# Nanobody mutations against a DUF6892 protein

The target was a DUF6892 domain-containing protein from Pseudomonadota, and the sequence used may represent just one domain of it. Its binding site lay mostly across helices and loops, mixing aromatic and aliphatic side chains with many acidic ones.

Target sequence: MNDNLKLLVLGWLYLEDEMIKSQLDNIHAMGFQDLIYGDNKKYAWFACIPEVRERILAIEISDKQLARVDYLSGECCDTHSMIMPNWDGTGDEFDLESFEGIEKLTNLKCLELLQLEKVIDGHKLLEMQLTEINSCEGLSDAIVIELERRGVVFS

Starting nanobody (VHH): EVQLVESGGGLVQAGGSLRLSCAASGRTSSILWMGWFRQAPGKERTFVARIDVRSGWTYYADSVKGRFTISRDNAKNTVYLQMNSLKPEDTAIYYCAALVFIGGGSFAIYWGQGTQVTVSS

This is the structural model for those sequences.
Amino acid sequence: MNDNLKLLVLGWLYLEDEMIKSQLDNIHAMGFQDLIYGDNKKYAWFACIPEVRERILAIEISDKQLARVDYLSGECCDTHSMIMPNWDGTGDEFDLESFEGIEKLTNLKCLELLQLEKVIDGHKLLEMQLTEINSCEGLSDAIVIELERRGVVFS
Amino acid sequence: EVQLVESGGGLVQAGGSLRLSCAASGRTSSILWMGWFRQAPGKERTFVARIDVRSGWTYYADSVKGRFTISRDNAKNTVYLQMNSLKPEDTAIYYCAALVFIGGGSFAIYWGQGTQVTVSS
Repeated sequence: MNDNLKLLVLGWLYLEDEMIKSQLDNIHAMGFQDLIYGDNKKYAWFACIPEVRERILAIEISDKQLARVDYLSGECCDTHSMIMPNWDGTGDEFDLESFEGIEKLTNLKCLELLQLEKVIDGHKLLEMQLTEINSCEGLSDAIVIELERRGVVFS
Repeated sequence: EVQLVESGGGLVQAGGSLRLSCAASGRTSSILWMGWFRQAPGKERTFVARIDVRSGWTYYADSVKGRFTISRDNAKNTVYLQMNSLKPEDTAIYYCAALVFIGGGSFAIYWGQGTQVTVSS
């Protein structure tokens, strides 16, 4: 699974899965944000904290947990806030570049609030059972036309 | 659009306490975190404390850890900064801030007007 896709999936599961929530809460409790906010800071104000990113991405997600993901939203950014506490939305550190592994989300129905301009494999969405794509940007016209023809609602 | 209104600033003696409030109005459902920054005369605005809306996680600058507590009223979109054991170095204009999702993968920080805190020695 693409790393930035996995971060979105974990952000959604934070709300829906108690084991994922517990693992993310445990990483937060390690206090790595002190590497930015502390007097002996290691990282700049707007930097990612690599130690947090590595630990979050090491979380294993079962097929049962993946099947619970029916929604991906750019608004579900708890994992982003842990990695980059002062992120102000102006960078591209969390933008999707690939849908690698999205086929594992067998019940995915909706994408929303995503920047997709850098995605190189947008045709993978044609293999999904999507019903809605809401307020997403950057998907190629050819992919949009075909998804609409298949009955996907864009808003 | 989100509007932020601070209150609770004032003059206090060293060792004293103050409680700041910040009420958010407008499109408050899109707020990701609320927090406090401060600016001393002739200096840059610096981070004080933040609370994340969904997780409830809190973050503090080292200079205020153990003395300041940020909290949020879940129902009212209001954050508080309880400031204990105040020092003259805490003298500043305190600004409420909110990170707001504005759509299309974009975020913006909204700022209040600020409230003065003065700590006399």

Residues are numbered sequentially along each chain, not by an antibody scheme. All structures and binding effects described here were computed, and none is an experimental finding. Each variant was made from the best design so far, called the incumbent, and compared with it.

## Tyrosine 59 to isoleucine and leucine 99 to tyrosine

Once tyrosine 59 to isoleucine and leucine 99 to tyrosine were in place, the binder was predicted to bind about as before. In CDR2, isoleucine kept the tyrosine's packing against target His28, Gln33 and Tyr37. In CDR3, Leu99 had only grazed target Trp87 and Asp88, whereas Tyr99 lay against Trp87 and hydrogen-bonded to its backbone. The added contacts brought no net benefit, although opposing effects of the mutations could not be excluded. The starting design remained the incumbent.

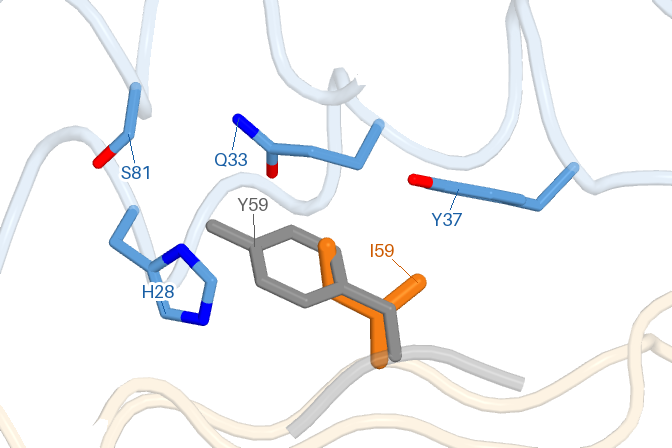
Tyrosine 59 to isoleucine, with the old side chain in gray, the new one in orange, and target His28, Gln33, Tyr37 and Ser81 in blue. Throughout, dashed lines are the polar contacts of just the one model drawn; the text follows the consensus of the predictions, so the two can differ.

## Glycine 103 to arginine and phenylalanine 107 to methionine

Evaluated together, glycine 103 to arginine and phenylalanine 107 to methionine gave stronger predicted binding than the incumbent. Both lay in CDR3. Position 103 exchanged a marginal contact with target Leu113 for one with Glu137. Phe107 had rested on target Cys77, Trp87 and Gly89, while methionine covered Trp87, Asp88 and Gly89. A flexible side chain may have followed that loop better, and arginine may have suited the acidic surroundings, but neither mutation was tested alone. Both were carried forward.

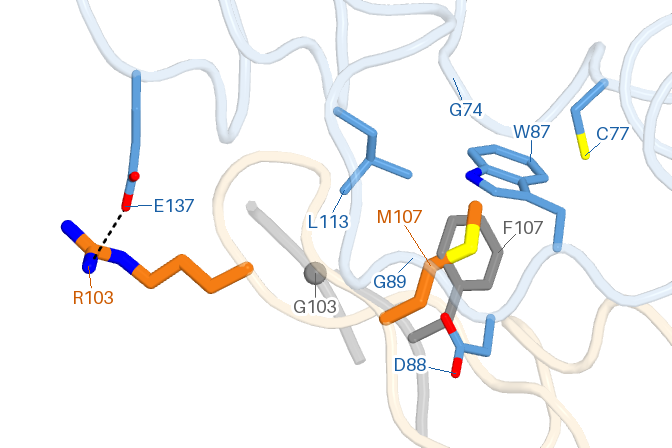
Glycine 103 to arginine and phenylalanine 107 to methionine, with target residues including Cys77, Trp87, Asp88, Leu113 and Glu137.

## Serine 29 to aspartate

Given serine 29 to aspartate, the model expected essentially unaltered binding. This CDR1 position only brushed target Glu75 with either side chain, and was probably too peripheral for the added negative charge to matter. Serine was retained.

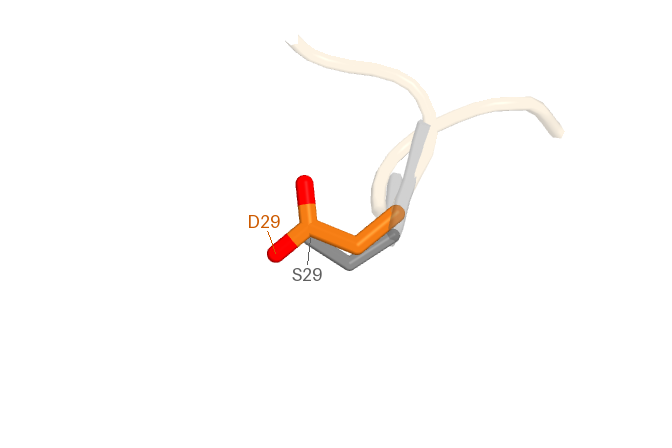
Serine 29 to aspartate, with no target residue near enough to be drawn.

## Methionine 107 to tyrosine

When methionine 107 to tyrosine was introduced, the computed verdict for binding was impairment. Methionine had lain along target Trp87, Asp88 and Gly89, but the variant could not be placed reliably on the target, so its contacts were unknown. One possibility was that a rigid ring with a hydroxyl fitted this loop less well than a flexible thioether. The incumbent kept Met107.

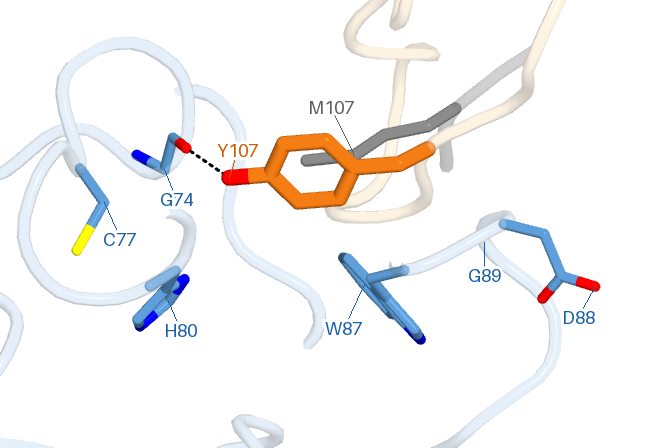
Methionine 107 to tyrosine, near target Cys77, His80, Trp87, Asp88 and Gly89.

## Aspartate 52 to leucine

The outcome of aspartate 52 to leucine was a predicted gain in binding. The CDR2 aspartate had hardly reached target Ser81, whereas leucine packed against it. Elsewhere, binder Arg50 lost its packing on target Pro85. The gain plausibly came from filling space beside Ser81, from removing a negative charge near target Asp78, or from both. Leu52 joined the incumbent.

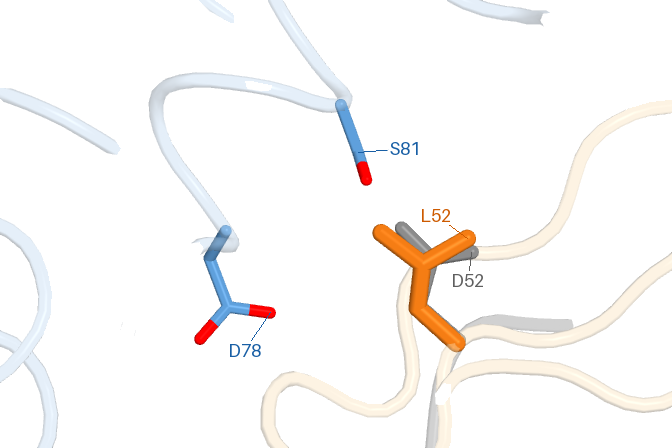
Aspartate 52 to leucine, beside target Asp78 and Ser81.

## Phenylalanine 101 to isoleucine

With phenylalanine 101 to isoleucine introduced, predicted affinity rose sharply. The CDR3 phenylalanine had contacted target Gly74, Glu75, Cys77 and Trp87. Isoleucine kept Gly74 and Glu75 but exchanged the others for Leu113. New packing also appeared between binder Leu32 and target Glu75, binder Leu52 and target Asp78, and binder Arg103 and target Glu137, although binder Arg54 lost its salt bridge to Asp78.

These scattered changes suggested that the smaller, branched side chain let the binder's loops settle more closely against the target. Ile101 was carried forward.

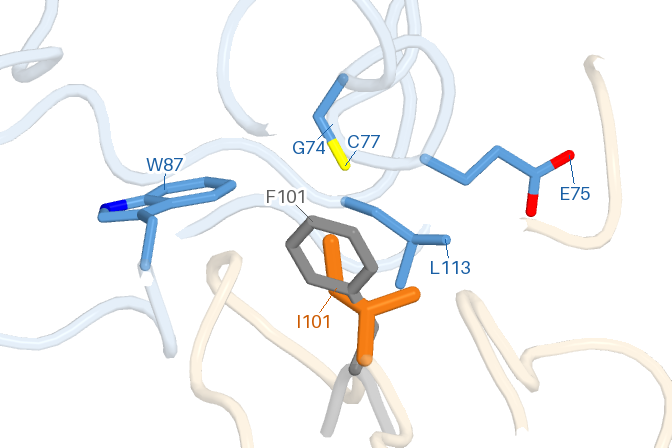
Phenylalanine 101 to isoleucine, among target Gly74, Glu75, Cys77, Trp87 and Leu113.

## Glycine 104 to valine and methionine 107 to lysine

Once glycine 104 to valine and methionine 107 to lysine were in place, the binder was predicted to bind far more loosely. In the incumbent's CDR3, Gly104 made backbone-to-backbone hydrogen bonds with target Gln115 and Ser135, and Met107 covered the target's Trp87 loop. No trustworthy complex emerged for the variant. Valine may have crowded the backbone pairing, or lysine's charge may have suited the packing site poorly, but the effects could not be separated. Neither mutation was kept.

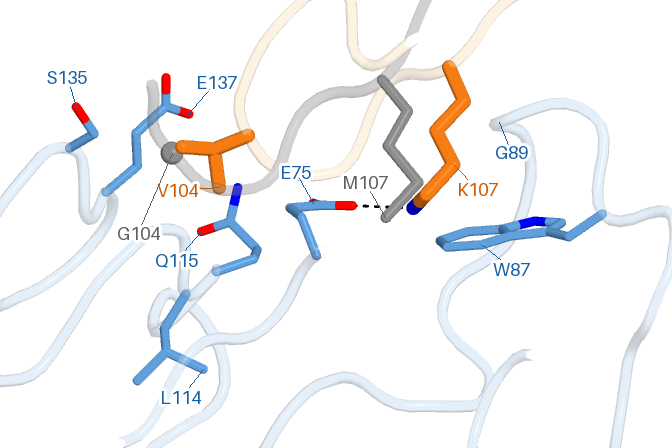
Glycine 104 to valine and methionine 107 to lysine, with target residues including Trp87, Gly89, Gln115 and Ser135.

## Tryptophan 57 to glutamine

On evaluation, tryptophan 57 to glutamine gave weaker predicted binding than the incumbent. The CDR2 tryptophan had packed against target Tyr14, Leu24, His28, Asp78 and Met82, with hydrogen bonds to Tyr14 and Asp25. Glutamine preserved only the bond to Tyr14 and the packing on His28. The salt bridge from binder Arg54 to target Asp78 returned, but apparently could not make up for the broad indole surface. Trp57 stayed.

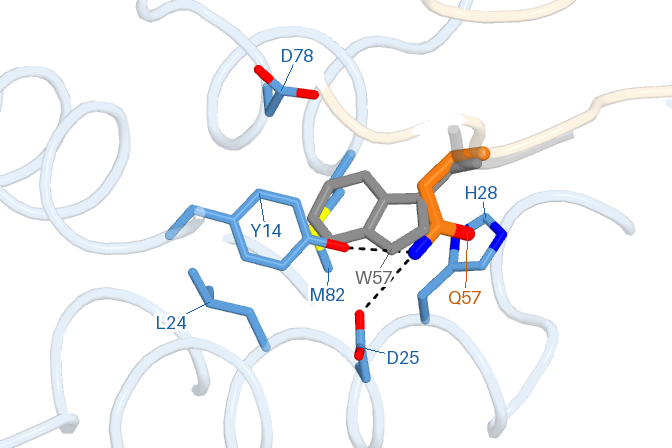
Tryptophan 57 to glutamine, among target Tyr14, Leu24, Asp25, His28, Asp78 and Met82.

## Leucine 99 to aspartate

Given leucine 99 to aspartate, the model expected greatly diminished binding. In this incumbent, the CDR3 leucine rested against target Asp88, while aspartate merely skimmed Trp87. Binder Leu52 and Ser55 also lost contacts with target Asp78, including a hydrogen bond from the serine. Since uncharged tyrosine had been tolerated here in an earlier paired variant, repulsion from Asp88 was a plausible cause, along with lost packing. Leu99 was retained.

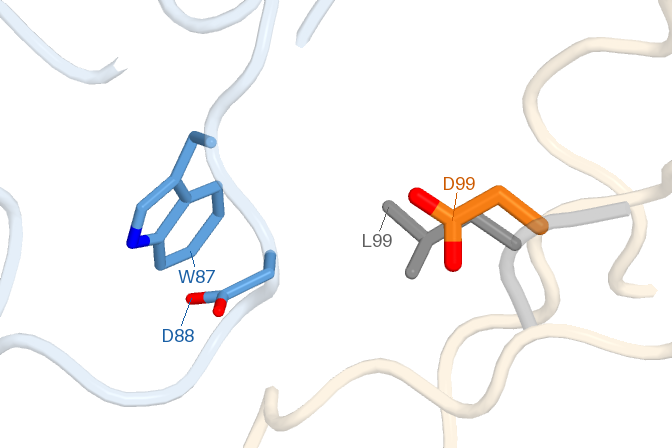
Leucine 99 to aspartate, beside target Trp87 and Asp88.

## Tyrosine 59 to valine

When tyrosine 59 to valine was introduced, the verdict for modelled binding was impairment. Valine still met target Gln33 and Tyr37 but no longer packed on His28. The slightly larger isoleucine had kept that contact in the earlier paired variant, which suggested that reach mattered more than aromaticity at this CDR2 position. The incumbent kept Tyr59.

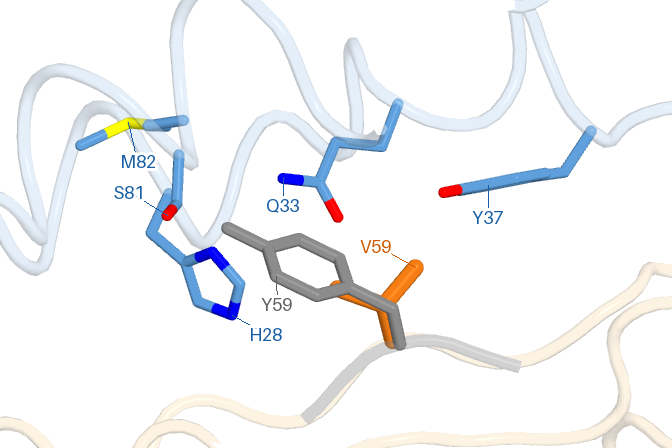
Tyrosine 59 to valine, near target His28, Gln33 and Tyr37.

## Arginine 103 to histidine

The outcome of arginine 103 to histidine was no real change in predicted binding. Both side chains lay against target Ser135 and Glu137. Arginine's hydrogen bond to the backbone of target Ser155 gave way to one from histidine to Glu137. The exchange appeared even, implying that a full positive charge was not essential here. Arg103 remained.

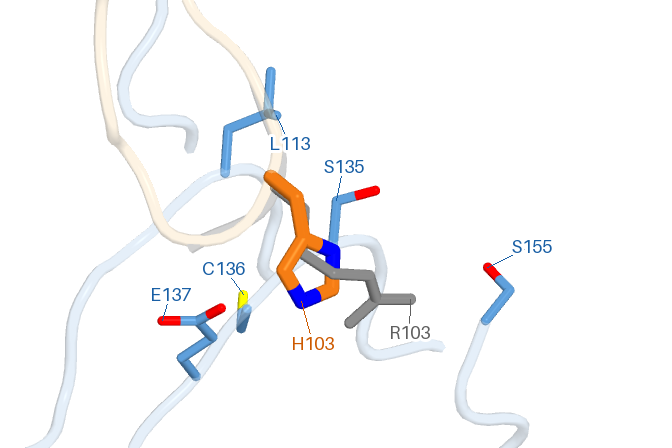
Arginine 103 to histidine, near target Ser135, Glu137 and Ser155.

## Glycine 104 to glutamine

With glycine 104 to glutamine introduced, predicted affinity fell steeply. The model found no dependable binding arrangement, so the fate of the backbone bonds to target Gln115 and Ser135 could not be seen. This time the loss belonged to position 104 alone. Glycine probably allowed a close approach, or a backbone conformation, that a side chain hindered. Gly104 was retained.

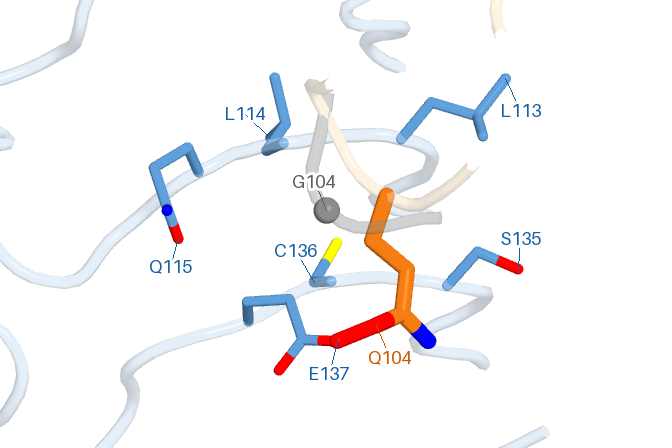
Glycine 104 to glutamine, near target Leu114, Gln115 and Ser135.

## Leucine 52 to glutamate and glycine 104 to isoleucine

Once leucine 52 to glutamate and glycine 104 to isoleucine were in place, the binder was expected to bind much more loosely. Its position on the target was too uncertain to assign contacts. Glutamate put a negative charge where leucine had packed on target Asp78 and Ser81, and isoleucine added bulk where glycine had paired with the target backbone. Losing glycine might alone have explained the result, leaving glutamate's contribution unknown. Both mutations were discarded.

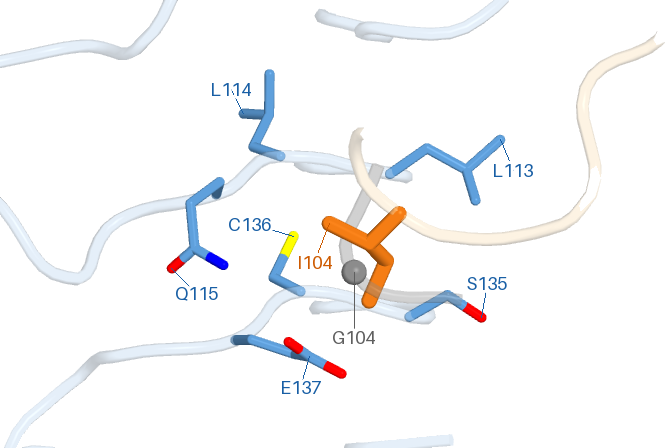
Glycine 104 to isoleucine, near target Leu114, Gln115, Ser135 and Glu137.

## Isoleucine 102 to methionine and arginine 103 to glutamine

Evaluated as a pair, isoleucine 102 to methionine and arginine 103 to glutamine gave predicted binding about as strong as the incumbent's. CDR3 position 102 stayed at the fringe of target Leu113. Gln103 packed on and hydrogen-bonded to target Ser135, giving up arginine's contacts with Glu137 and Ser155, while binder Ile109 gained packing on target Asp88. Position 103 again seemed to accept another polar side chain. The incumbent was unchanged.

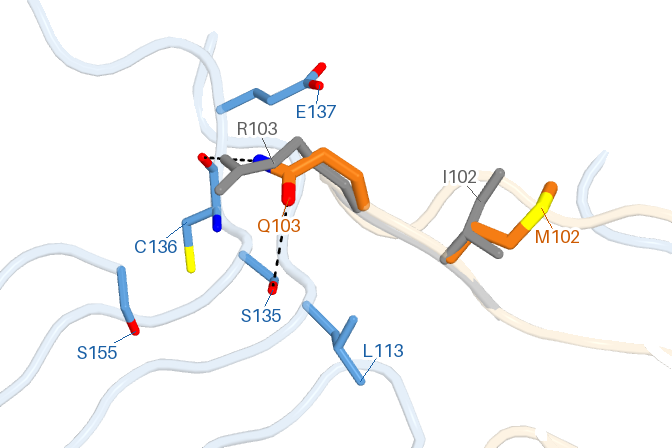
Isoleucine 102 to methionine and arginine 103 to glutamine, near target Leu113, Ser135, Glu137 and Ser155.

## Glycine 105 to proline

Given glycine 105 to proline, the model expected severely diminished binding. The CDR3 glycine had lightly touched target Leu113, Leu114, Gln115 and Ser135, whereas proline packed against Leu114, Gln115 and Glu137. However, binder Ile101 lost its packing on target Gly74, and target Asp78 lost both packing from binder Leu52 and a backbone hydrogen bond from binder Ser55. Proline's constrained ring may have reshaped the loop, gaining local contact at the expense of the wider fit. Gly105 stayed.

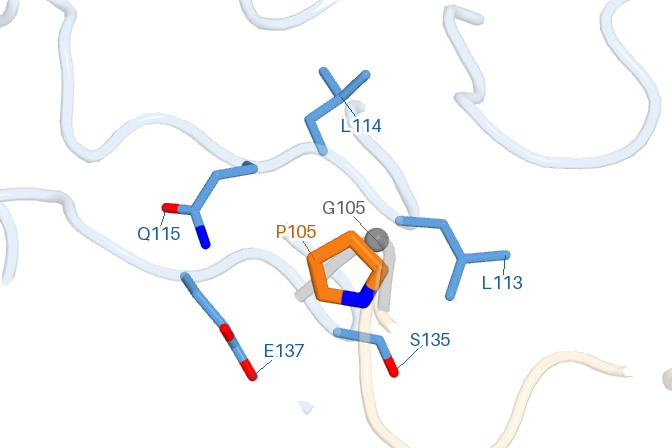
Glycine 105 to proline, among target Leu113, Leu114, Gln115, Ser135 and Glu137.

## The resulting design

The best design combined aspartate 52 to leucine, phenylalanine 101 to isoleucine, glycine 103 to arginine and phenylalanine 107 to methionine. It was predicted to bind far better than the starting nanobody, and its interface was modelled with confidence.

Final sequence: EVQLVESGGGLVQAGGSLRLSCAASGRTSSILWMGWFRQAPGKERTFVARILVRSGWTYYADSVKGRFTISRDNAKNTVYLQMNSLKPEDTAIYYCAALVIIRGGSMAIYWGQGTQVTVSS

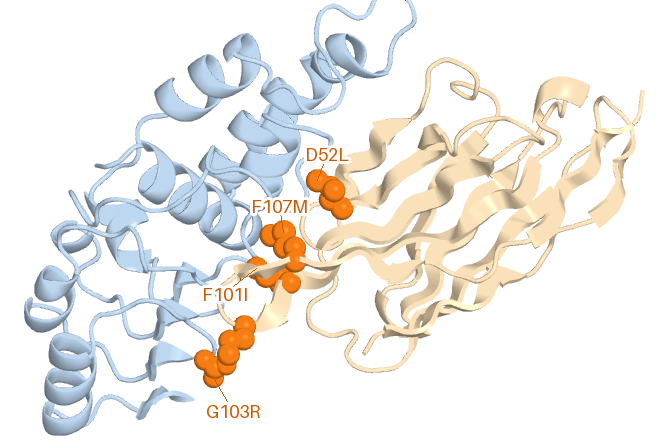
The whole final complex, with the target in pale blue, the binder in pale orange and the side chains that differ from the start as orange spheres.

## What this target wanted from a binder

In CDR2, the predictions favored leucine at 52 against target Asp78 and Ser81, a broad tryptophan at 57 across the helices, and a side chain at 59 large enough to reach target His28. Binder Leu32, Phe47, Arg50, Arg54, Ser55, Asp62 and Lys65 also made contacts, but were never varied.

In CDR3, they favored an uncharged residue such as leucine at 99, isoleucine over phenylalanine at 101, and methionine over tyrosine at 107. Glycine was preferred at 104, where it paired with the backbone of target Gln115 and Ser135. Position 103 accommodated arginine, histidine or, in a paired variant, glutamine.

The predictions argued against aspartate at 52 or 99 near the target's own acids, shrinking 57 to glutamine or 59 to valine, bulky side chains at 104, and proline at 105. Extra local contact did not by itself improve predicted binding, and the fit of both loops together appeared to matter more.